# Fitting a nanobody to the surface of VacJ

How do you grip a surface that is part grease and part charge? Our site on VacJ, from Desulfobacterales, mixes tryptophans, prolines and leucines with glutamates, lysines and exposed backbone. A binder has to cover the nonpolar groups while compensating the polar ones for any water it displaces.

Here is the target: MKEITNRSAIIVSPKHPFVEWANLYNESSNEDINQRLEENHIYLIDWAYDEEIDHVISQYYSKIFEYELSSWNSIKKEWPQNMSYELFREWFECRVSNDLFDLETEAIESEKL

And here is our starting nanobody: QVQLQESGGGLVQAGGSLRLSCAASGSVSIFAFRGWYRQAPGKQREFVAISFQETKYYAGSVKGRFTISRDNAKNTVYLQMNSLEPEDTAVYYCNVLQGNDYYWGQGTQVTVSA

The two are predicted to dock like this:
């Protein structure tokens, strides 16, 4: 087992406002609300102390917000107006974990998006 | 922490119009979803209209006849209902979604006679 020492994870969970917005604009949005509320995404950042975490999230929130919105609706004119950090925190719950462990032996692979 | 009070329901003949109001007490965010739902006897509650910022959405059965609007100064949302049909007979509920919380009014009866 290996510990990943130079990263923290932001776990981003949808709240009801994001799910309601996504359901209005997505033609395949016949999914039940509870299933959408369980869809989490993990974003890796440089390792951060607990007291720095709110500041770090505030630096990345717009990129995260845009990614989350674009995965459901790429038409930017249909996105919320005034995409502020306050709105982001109303639409998503963020948790941070500084303890990441890799149970596998092969290196993590990545693909540019 | 948000309380909602609907008004403006009543009896109207088919083809007529009504305007429903939903006054909110308490703090309602500018990011809140504000909407109208209805429930006819023996049926499930169904979506009618919703407003989010400058965007408005309508159920297909009411599109072109109903208009949602808001007056932020009065903390009130409206539903203008035109060309009413007997099938529009229901209890109409307003709601607010802000943060992760849903708030509902008590409902106002709309009855459309043939």

The structures and binding effects are all model predictions, so experiments might tell a different story. Numbering runs sequentially along each chain, without an antibody scheme. Every mutation is in the binder, made on the best design so far, which we call the current lead.

## 1. F31Y and F33V

We begin in CDR1, where Phe31 touches target Leu87 and Phe33 lies against target Pro17, Glu20, Trp21 and Trp91. If F31Y and F33V are made, binding is likely to be poorer. The variant cannot be placed reliably, and we keep the starting design. Valine may be too small for that largely nonpolar patch, though the new hydroxyl at 31 could also matter.

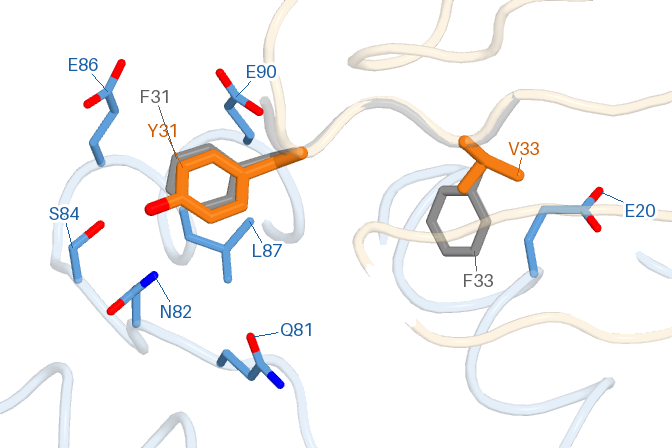
F31Y and F33V overlaid on the earlier pose, with old side chains gray, new ones orange, and target residues, including Glu20 and Leu87, blue. Dashes in these pictures mark polar contacts in a single prediction; the text counts only contacts that most of the models share.

## 2. T55R and N100D

Thr55 in CDR2 grazes target Tyr25, while Asn100 in CDR3 touches target Lys15 and hydrogen-bonds to the His16 backbone. Incorporating T55R and N100D is predicted to boost affinity, making this the current lead.

Arg55 hydrogen-bonds to the backbone of target Lys77 and Trp79 and rests against Glu78. Asp100 keeps the old contacts, reaches target Pro17 and adds hydrogen bonding to His16. Each new charge sits near an opposite one, so either mutation could be helping.

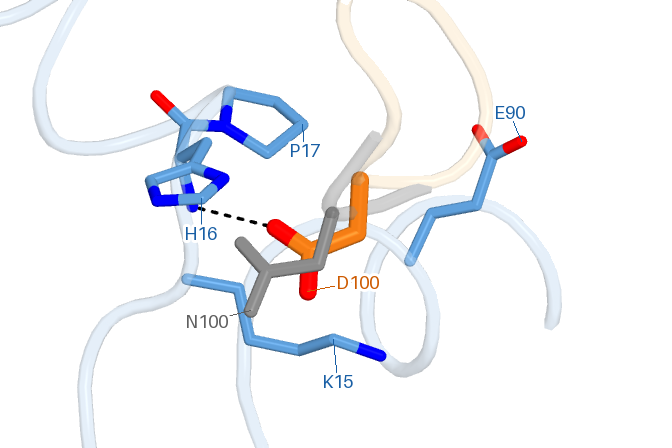
N100D beside target Lys15, His16, Pro17 and Glu90.

## 3. F31N and F52L

Phe31 meets target Leu87, and Phe52 in CDR2 covers target Trp21, Pro80 and Trp91. With F31N and F52L, the modelled complex seems more tightly bound, and we carry both forward.

Asn31 still touches Leu87, and Leu52 retains Pro80 and Trp91. Binder Gln53 gains a hydrogen bond to the backbone of target Asn82, while binder Tyr57 loses its bond to target Tyr25. Perhaps smaller side chains let the loops settle differently.

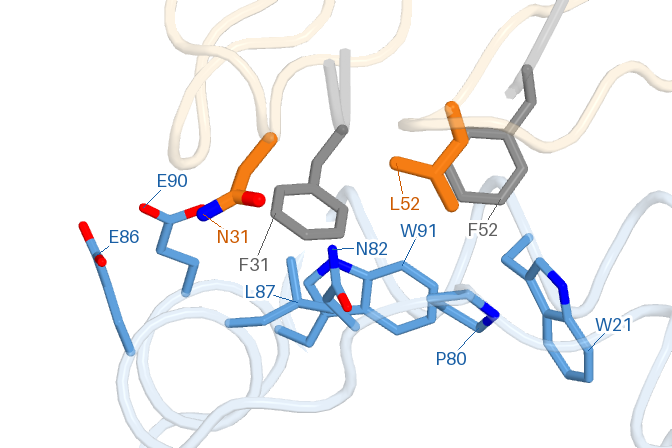
F31N and F52L among target Trp21, Pro80, Leu87 and Trp91.

## 4. E54D, L97I and G99L

Glu54 in CDR2 touches target Gln81. In CDR3, Leu97 meets target His16, Pro17 and Glu20, and Gly99 skims Pro17 and Glu90. So here's the deal with this variant: it is predicted to bind far worse. No dependable arrangement emerges, and the lead stands. Leucine may crowd the space glycine leaves free, but either subtler swap could contribute.

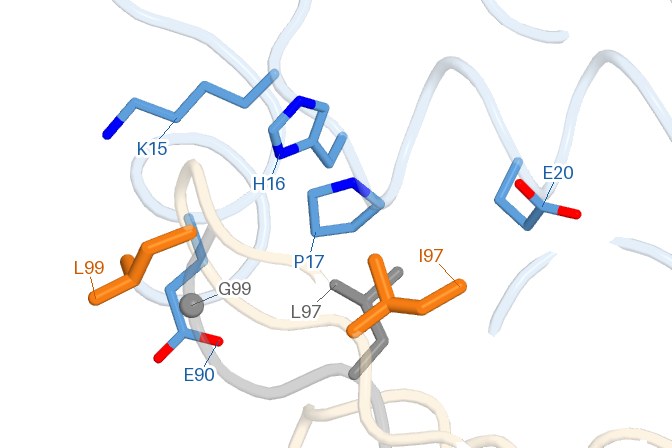
L97I and G99L near target His16, Pro17, Glu20 and Glu90.

## 5. R55T, Y57L and D101E

Arg55 bonds to the backbone of target Lys77 and Trp79. Nearby, Tyr57 touches target Leu24 and bonds to the Glu78 backbone, while Asp101 in CDR3 has no lasting contact. Carrying R55T, Y57L and D101E, the binder is expected to bind better than the current lead, and replaces it.

The restored Thr55 now hydrogen-bonds to target Gln81 and the Trp79 backbone, and Leu57 lies against target Leu24 and Glu78. Binder Gln44, Phe47 and Ile50 gain contacts with target Ser28, Tyr25 and Leu24, respectively. Trimming CDR2 plausibly lets the neighbouring framework sit closer.

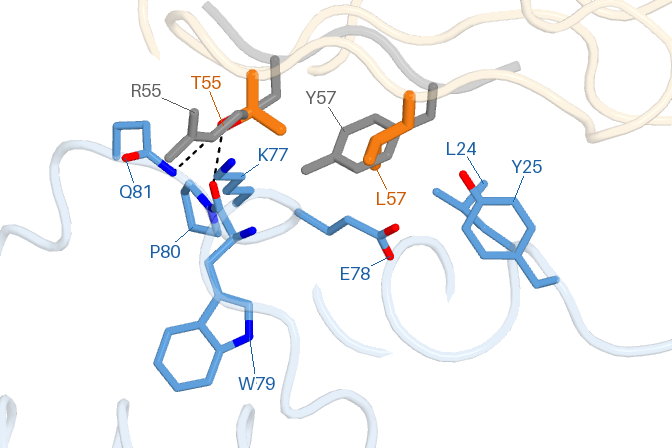
R55T and Y57L with target Leu24, Glu78, Trp79 and Gln81.

## 6. I50W and Y102N

Ile50 in CDR2 touches target Leu24. Tyr102 in CDR3 leans on target His16 and hydrogen-bonds to Glu20. If I50W and Y102N are made, predicted binding is much poorer. The binder's position becomes uncertain, and we keep neither. Tryptophan may be too bulky, or asparagine too short to reach the glutamate.

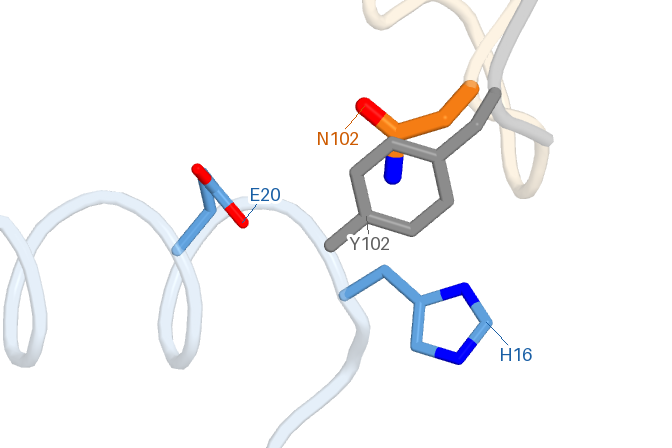
Y102N overlaid on the earlier pose, by target His16 and Glu20.

## 7. L52Y and Q53K

Leu52 sits against target Pro80 and Trp91, and Gln53 bonds to the backbone of target Gln81 and Asn82. Incorporating L52Y and Q53K is expected to reduce affinity sharply, so the lead stays. Without a trustworthy structure, we can only suspect that tyrosine's hydroxyl suits the nonpolar patch poorly, or that lysine cannot replace an amide that both donates and accepts hydrogen bonds.

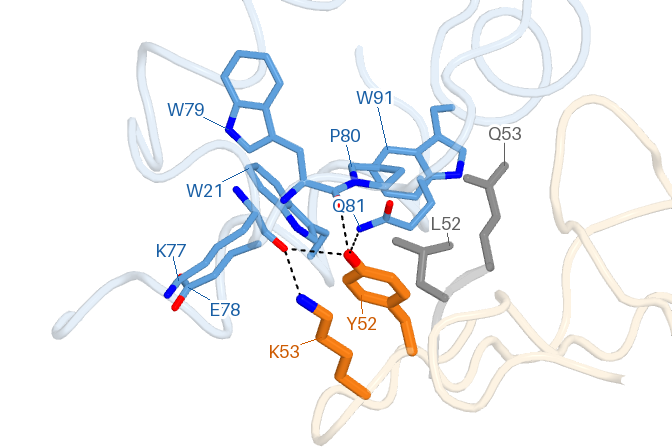
L52Y and Q53K near target Pro80, Gln81 and Trp91.

## 8. F33L, L97R and D100H

Phe33 covers target Trp21 and Trp91, Leu97 meets target His16, Pro17 and Glu20, and Asp100 bonds to His16. With these three mutations, the computed complex seems far more loosely bound. Its geometry is unresolved, and we discard it. Adding arginine and removing aspartate may be unfavorable near target Lys15, and losing the ring at 33 could compound that.

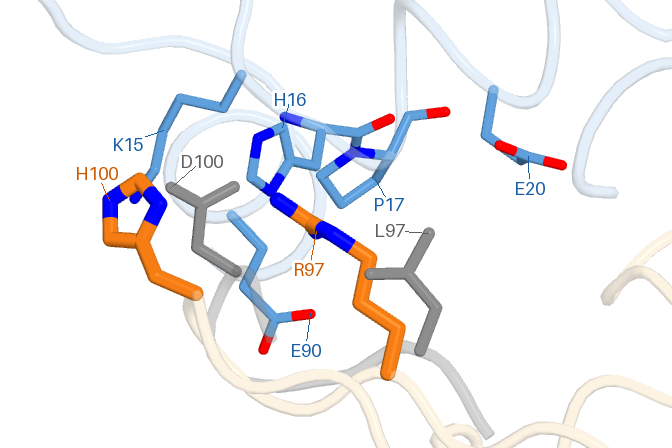
L97R and D100H overlaid on the earlier pose, near target Lys15, His16 and Glu20.

## 9. T55I and Y102F

Thr55 hydrogen-bonds to target Trp79 and Gln81, and Tyr102 to target Glu20. Here's the deal with T55I and Y102F: the prediction is much worse binding, with no clear docking position, so we move on. Both mutations remove a hydroxyl, which suggests that at least one of those polar groups matters.

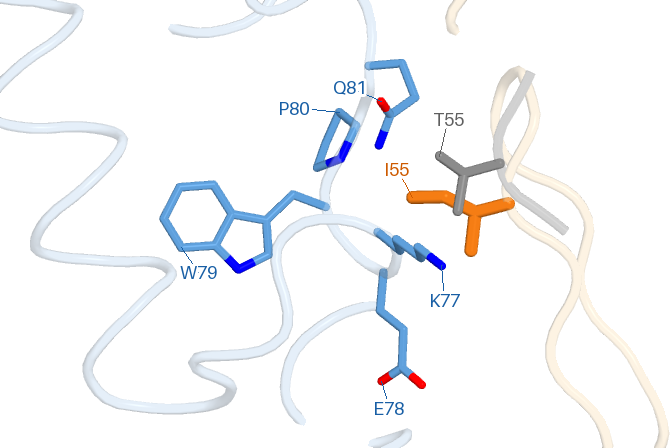
T55I beside target Lys77 through Gln81.

## 10. L57N, D100E and Y102P

Leu57 touches target Leu24 and Glu78, while Asp100 and Tyr102 both engage target His16. Carrying these mutations, the binder is predicted to bind far worse than the current lead, which stays. We get no reliable contacts to inspect. Proline could distort CDR3, glutamate could overreach, and asparagine offers less nonpolar surface than leucine.

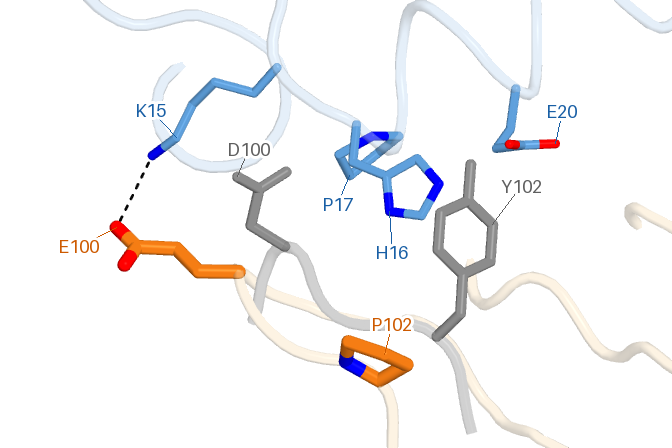
D100E and Y102P with target Lys15, His16, Pro17 and Glu20.

## 11. L52P and Y58R

Leu52 contacts target Pro80 and Trp91, and Tyr58, also in CDR2, bonds through its own backbone to target Tyr25. If L52P and Y58R are made, binding is expected to be far poorer. The model finds no convincing placement, and neither is kept. Proline restricts the backbone and removes an amide hydrogen, so it may deform CDR2.

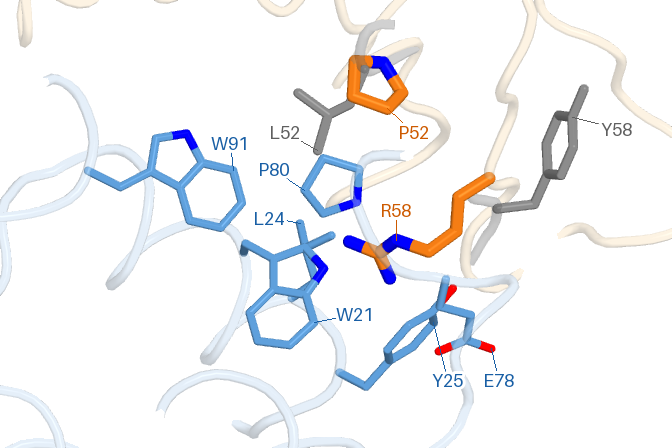
L52P and Y58R overlaid on the earlier pose, near target Tyr25, Pro80 and Trp91.

## 12. L57P and Y58F

Leu57 rests against target Leu24 and Glu78, next to the bond between binder Tyr58 and target Tyr25. Incorporating L57P and Y58F greatly reduces predicted affinity, leaving the binding mode unclear and the lead unchanged. Proline might pull that backbone bond out of line, although the lost hydroxyl remains a suspect too.

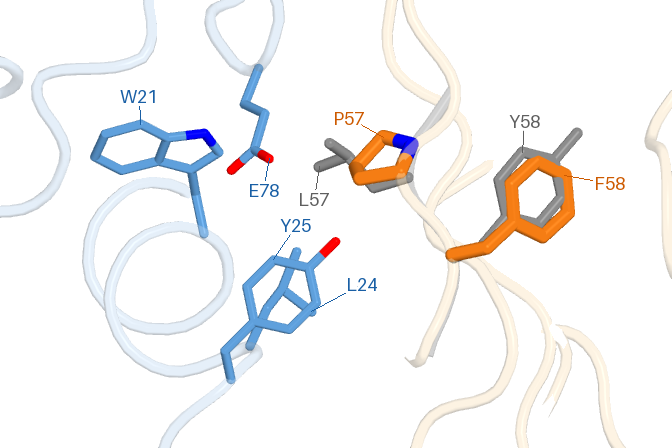
L57P and Y58F overlaid on the earlier pose, by target Leu24, Tyr25 and Glu78.

## 13. Y58L and Y102F

These two tyrosines bond to target Tyr25 and Glu20, respectively. With Y58L and Y102F, the modelled complex seems much looser, has no well-defined structure, and is dropped. Phenylalanine cannot donate a side-chain hydrogen bond to Glu20, an explanation that also fits variant 9, though neither variant isolates Y102F.

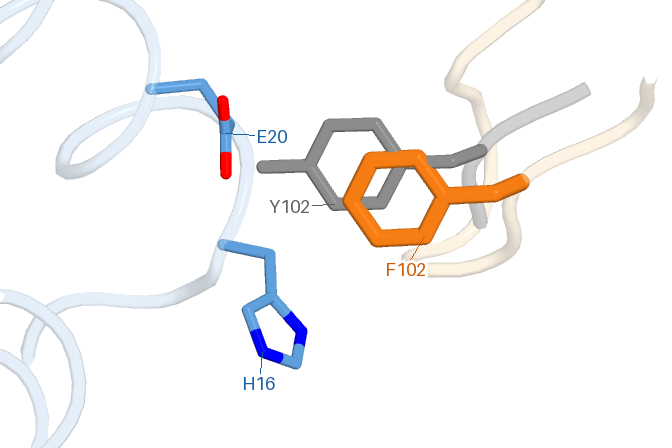
Y102F beside target His16 and Glu20.

## 14. Y58W and D100Y

Tyr58 has its backbone bond to target Tyr25, and Asp100 touches target Lys15 while bonding to His16. So here's the deal with these larger rings: computed binding is far worse, and the lead holds. The fit is too uncertain to read, but tyrosine may be a poor substitute for a compact acid beside that lysine and histidine.

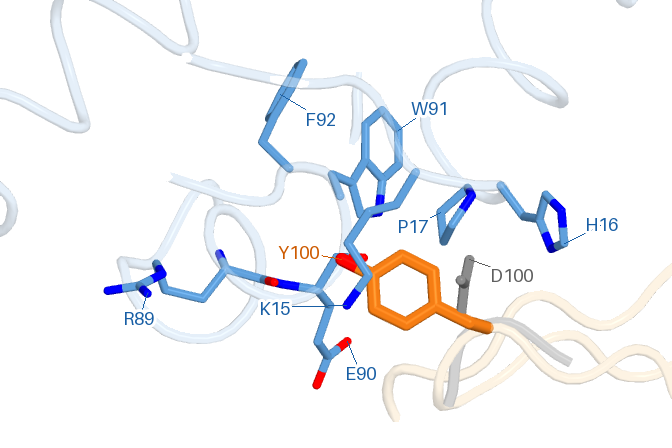
D100Y overlaid on the earlier pose, near target Lys15, His16 and Glu90.

## 15. A32S, L52F and L57I

Ala32 in CDR1 makes no persistent contact. Leu52 touches target Pro80 and Trp91, and Leu57 touches target Leu24 and Glu78. Carrying these mutations, the binder is predicted to bind like the current lead, which we retain.

The binder shifts. Phe52 additionally reaches target Trp21 and Leu24, and CDR1 gains contacts with target Pro80 and Gln81. But Ile57 only brushes Leu24, and binder Tyr37 and Gln44 lose their hydrogen bonds to target Glu20 and Ser28. Gains and losses appear to cancel.

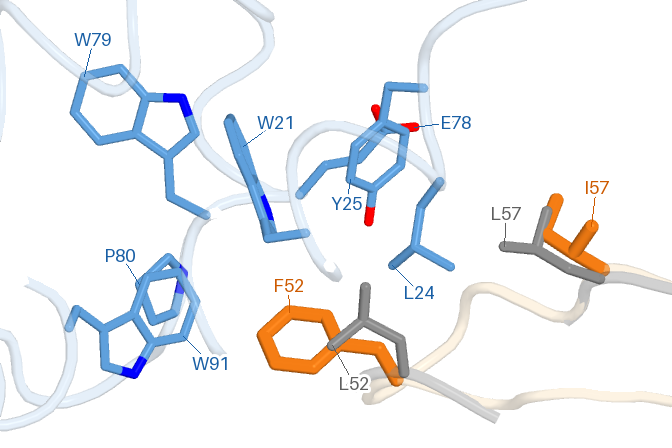
L52F and L57I near target Trp21, Leu24, Pro80 and Trp91, with the old binder overlaid on the new pose.

## 16. T55W and L97M

Thr55 nestles against target Glu78 and Trp79, and Leu97 against target His16, Pro17 and Glu20. If T55W and L97M are made, binding is predicted to be much poorer. No credible complex results, and we keep the lead. Threonine and arginine can both bond to the target backbone from position 55, whereas a rigid indole may struggle to. Methionine's share is unknown.

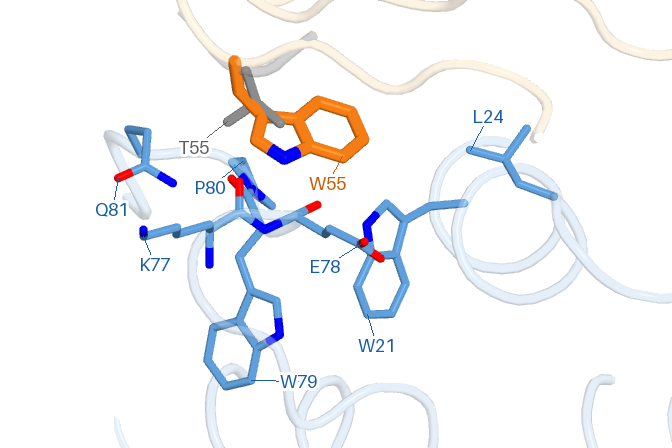
T55W overlaid on the earlier pose, beside target Lys77 through Gln81.

## 17. F33R and Y58D

Phe33 contacts target Pro17, Glu20, Trp21 and Trp91, and Tyr58 bonds to target Tyr25. Incorporating F33R and Y58D is expected to cut affinity steeply, so neither goes forward. The orientation is unsettled, but burying arginine's charge could cost more than pairing with Glu20 returns.

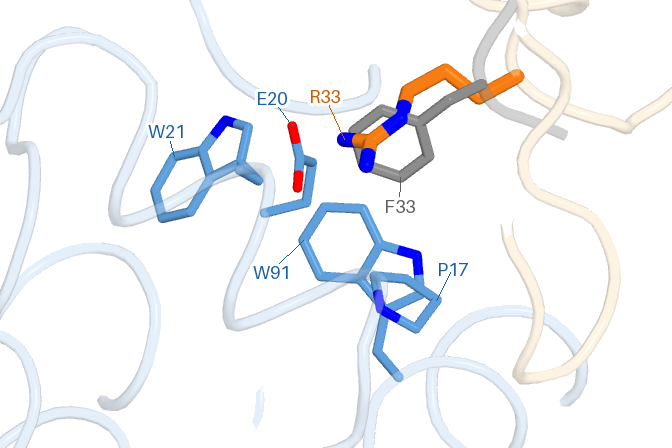
F33R overlaid on the earlier pose, among target Pro17, Glu20, Trp21 and Trp91.

## 18. Y58F and Y102D

Tyr58 meets target Tyr25 through its backbone, while Tyr102 engages target His16 and Glu20. With Y58F and Y102D, the predicted complex seems far more loosely bound. It cannot be modelled with confidence, and the lead remains. Aspartate probably repels Glu20, as well as giving up the ring against His16.

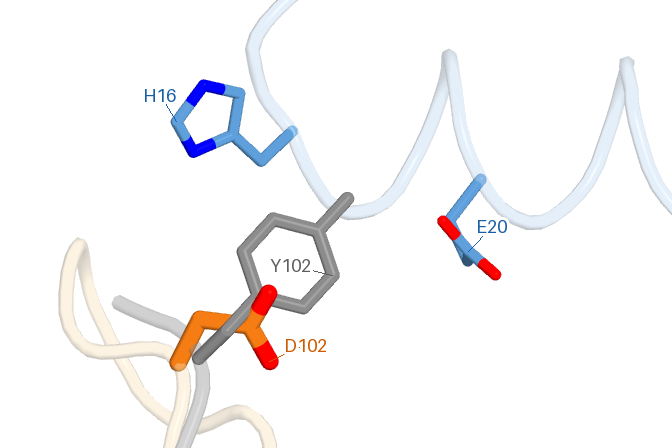
Y102D overlaid on the earlier pose, by target His16 and Glu20.

## 19. F33R and Q53I

Phe33 lies on target Trp21 and Trp91, and Gln53 bonds to the target backbone at Gln81 and Asn82. Here's the deal with F33R and Q53I: expected binding is far worse, and we set them aside. The placement is again doubtful. Arginine may bring the same burial penalty as before, and isoleucine's side chain cannot hydrogen-bond.

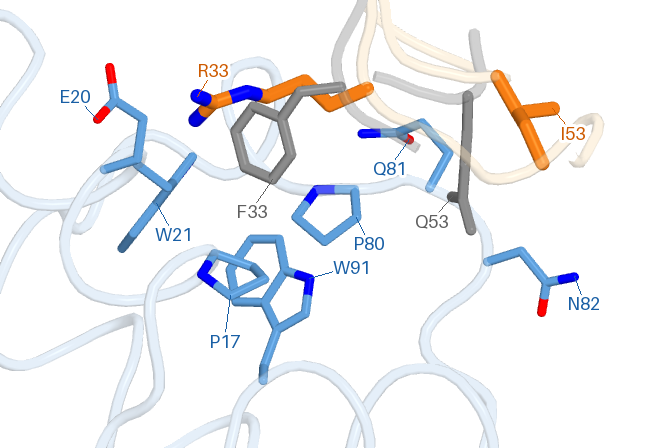
F33R and Q53I overlaid on the earlier pose, near target Trp21, Gln81, Asn82 and Trp91.

## What VacJ asks of a binder

The best design overall is variant 5: QVQLQESGGGLVQAGGSLRLSCAASGSVSINAFRGWYRQAPGKQREFVAISLQETKLYAGSVKGRFTISRDNAKNTVYLQMNSLEPEDTAVYYCNVLQGDEYYWGQGTQVTVSA

It carries F31N, F52L, Y57L, N100D and D101E. It is predicted to bind far better than the start, with moderate confidence in the modelled interface.

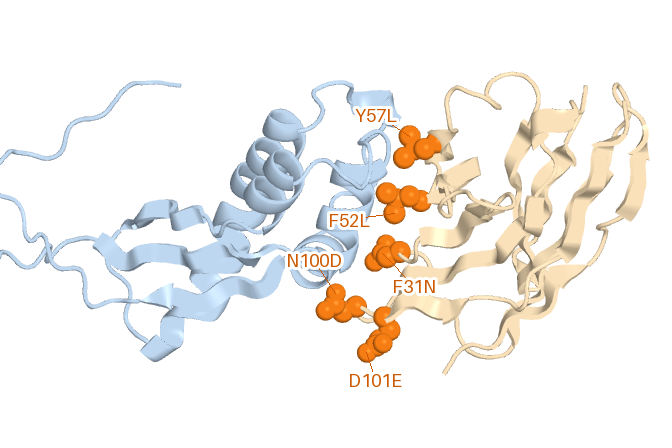
The final complex, with the target pale blue, the binder pale orange, and side chains that differ from the start as orange spheres.

Because mutations always come in groups here, single-position preferences are inferences. The predictions favor a nonpolar core: binder Phe33 against target Trp21 and Trp91, leucine or perhaps phenylalanine at 52 against target Pro80, Leu97 beside target Pro17, and Phe47, Ile50 and Leu57 around target Leu24.

Around that core, they favor well-matched polar groups. Binder Gln53 and Thr55 bond to the target loop from Trp79 to Asn82, Asp100 to target His16, and Tyr37 and Tyr102 to target Glu20. They also favor retaining binder Tyr58, although its bond uses only backbone.

What they argue against is proline in these contacting segments, charge at 33 or 97, large rings at 50, 55 or 100, and stripping away the hydroxyls and amide that partner the target's polar rim.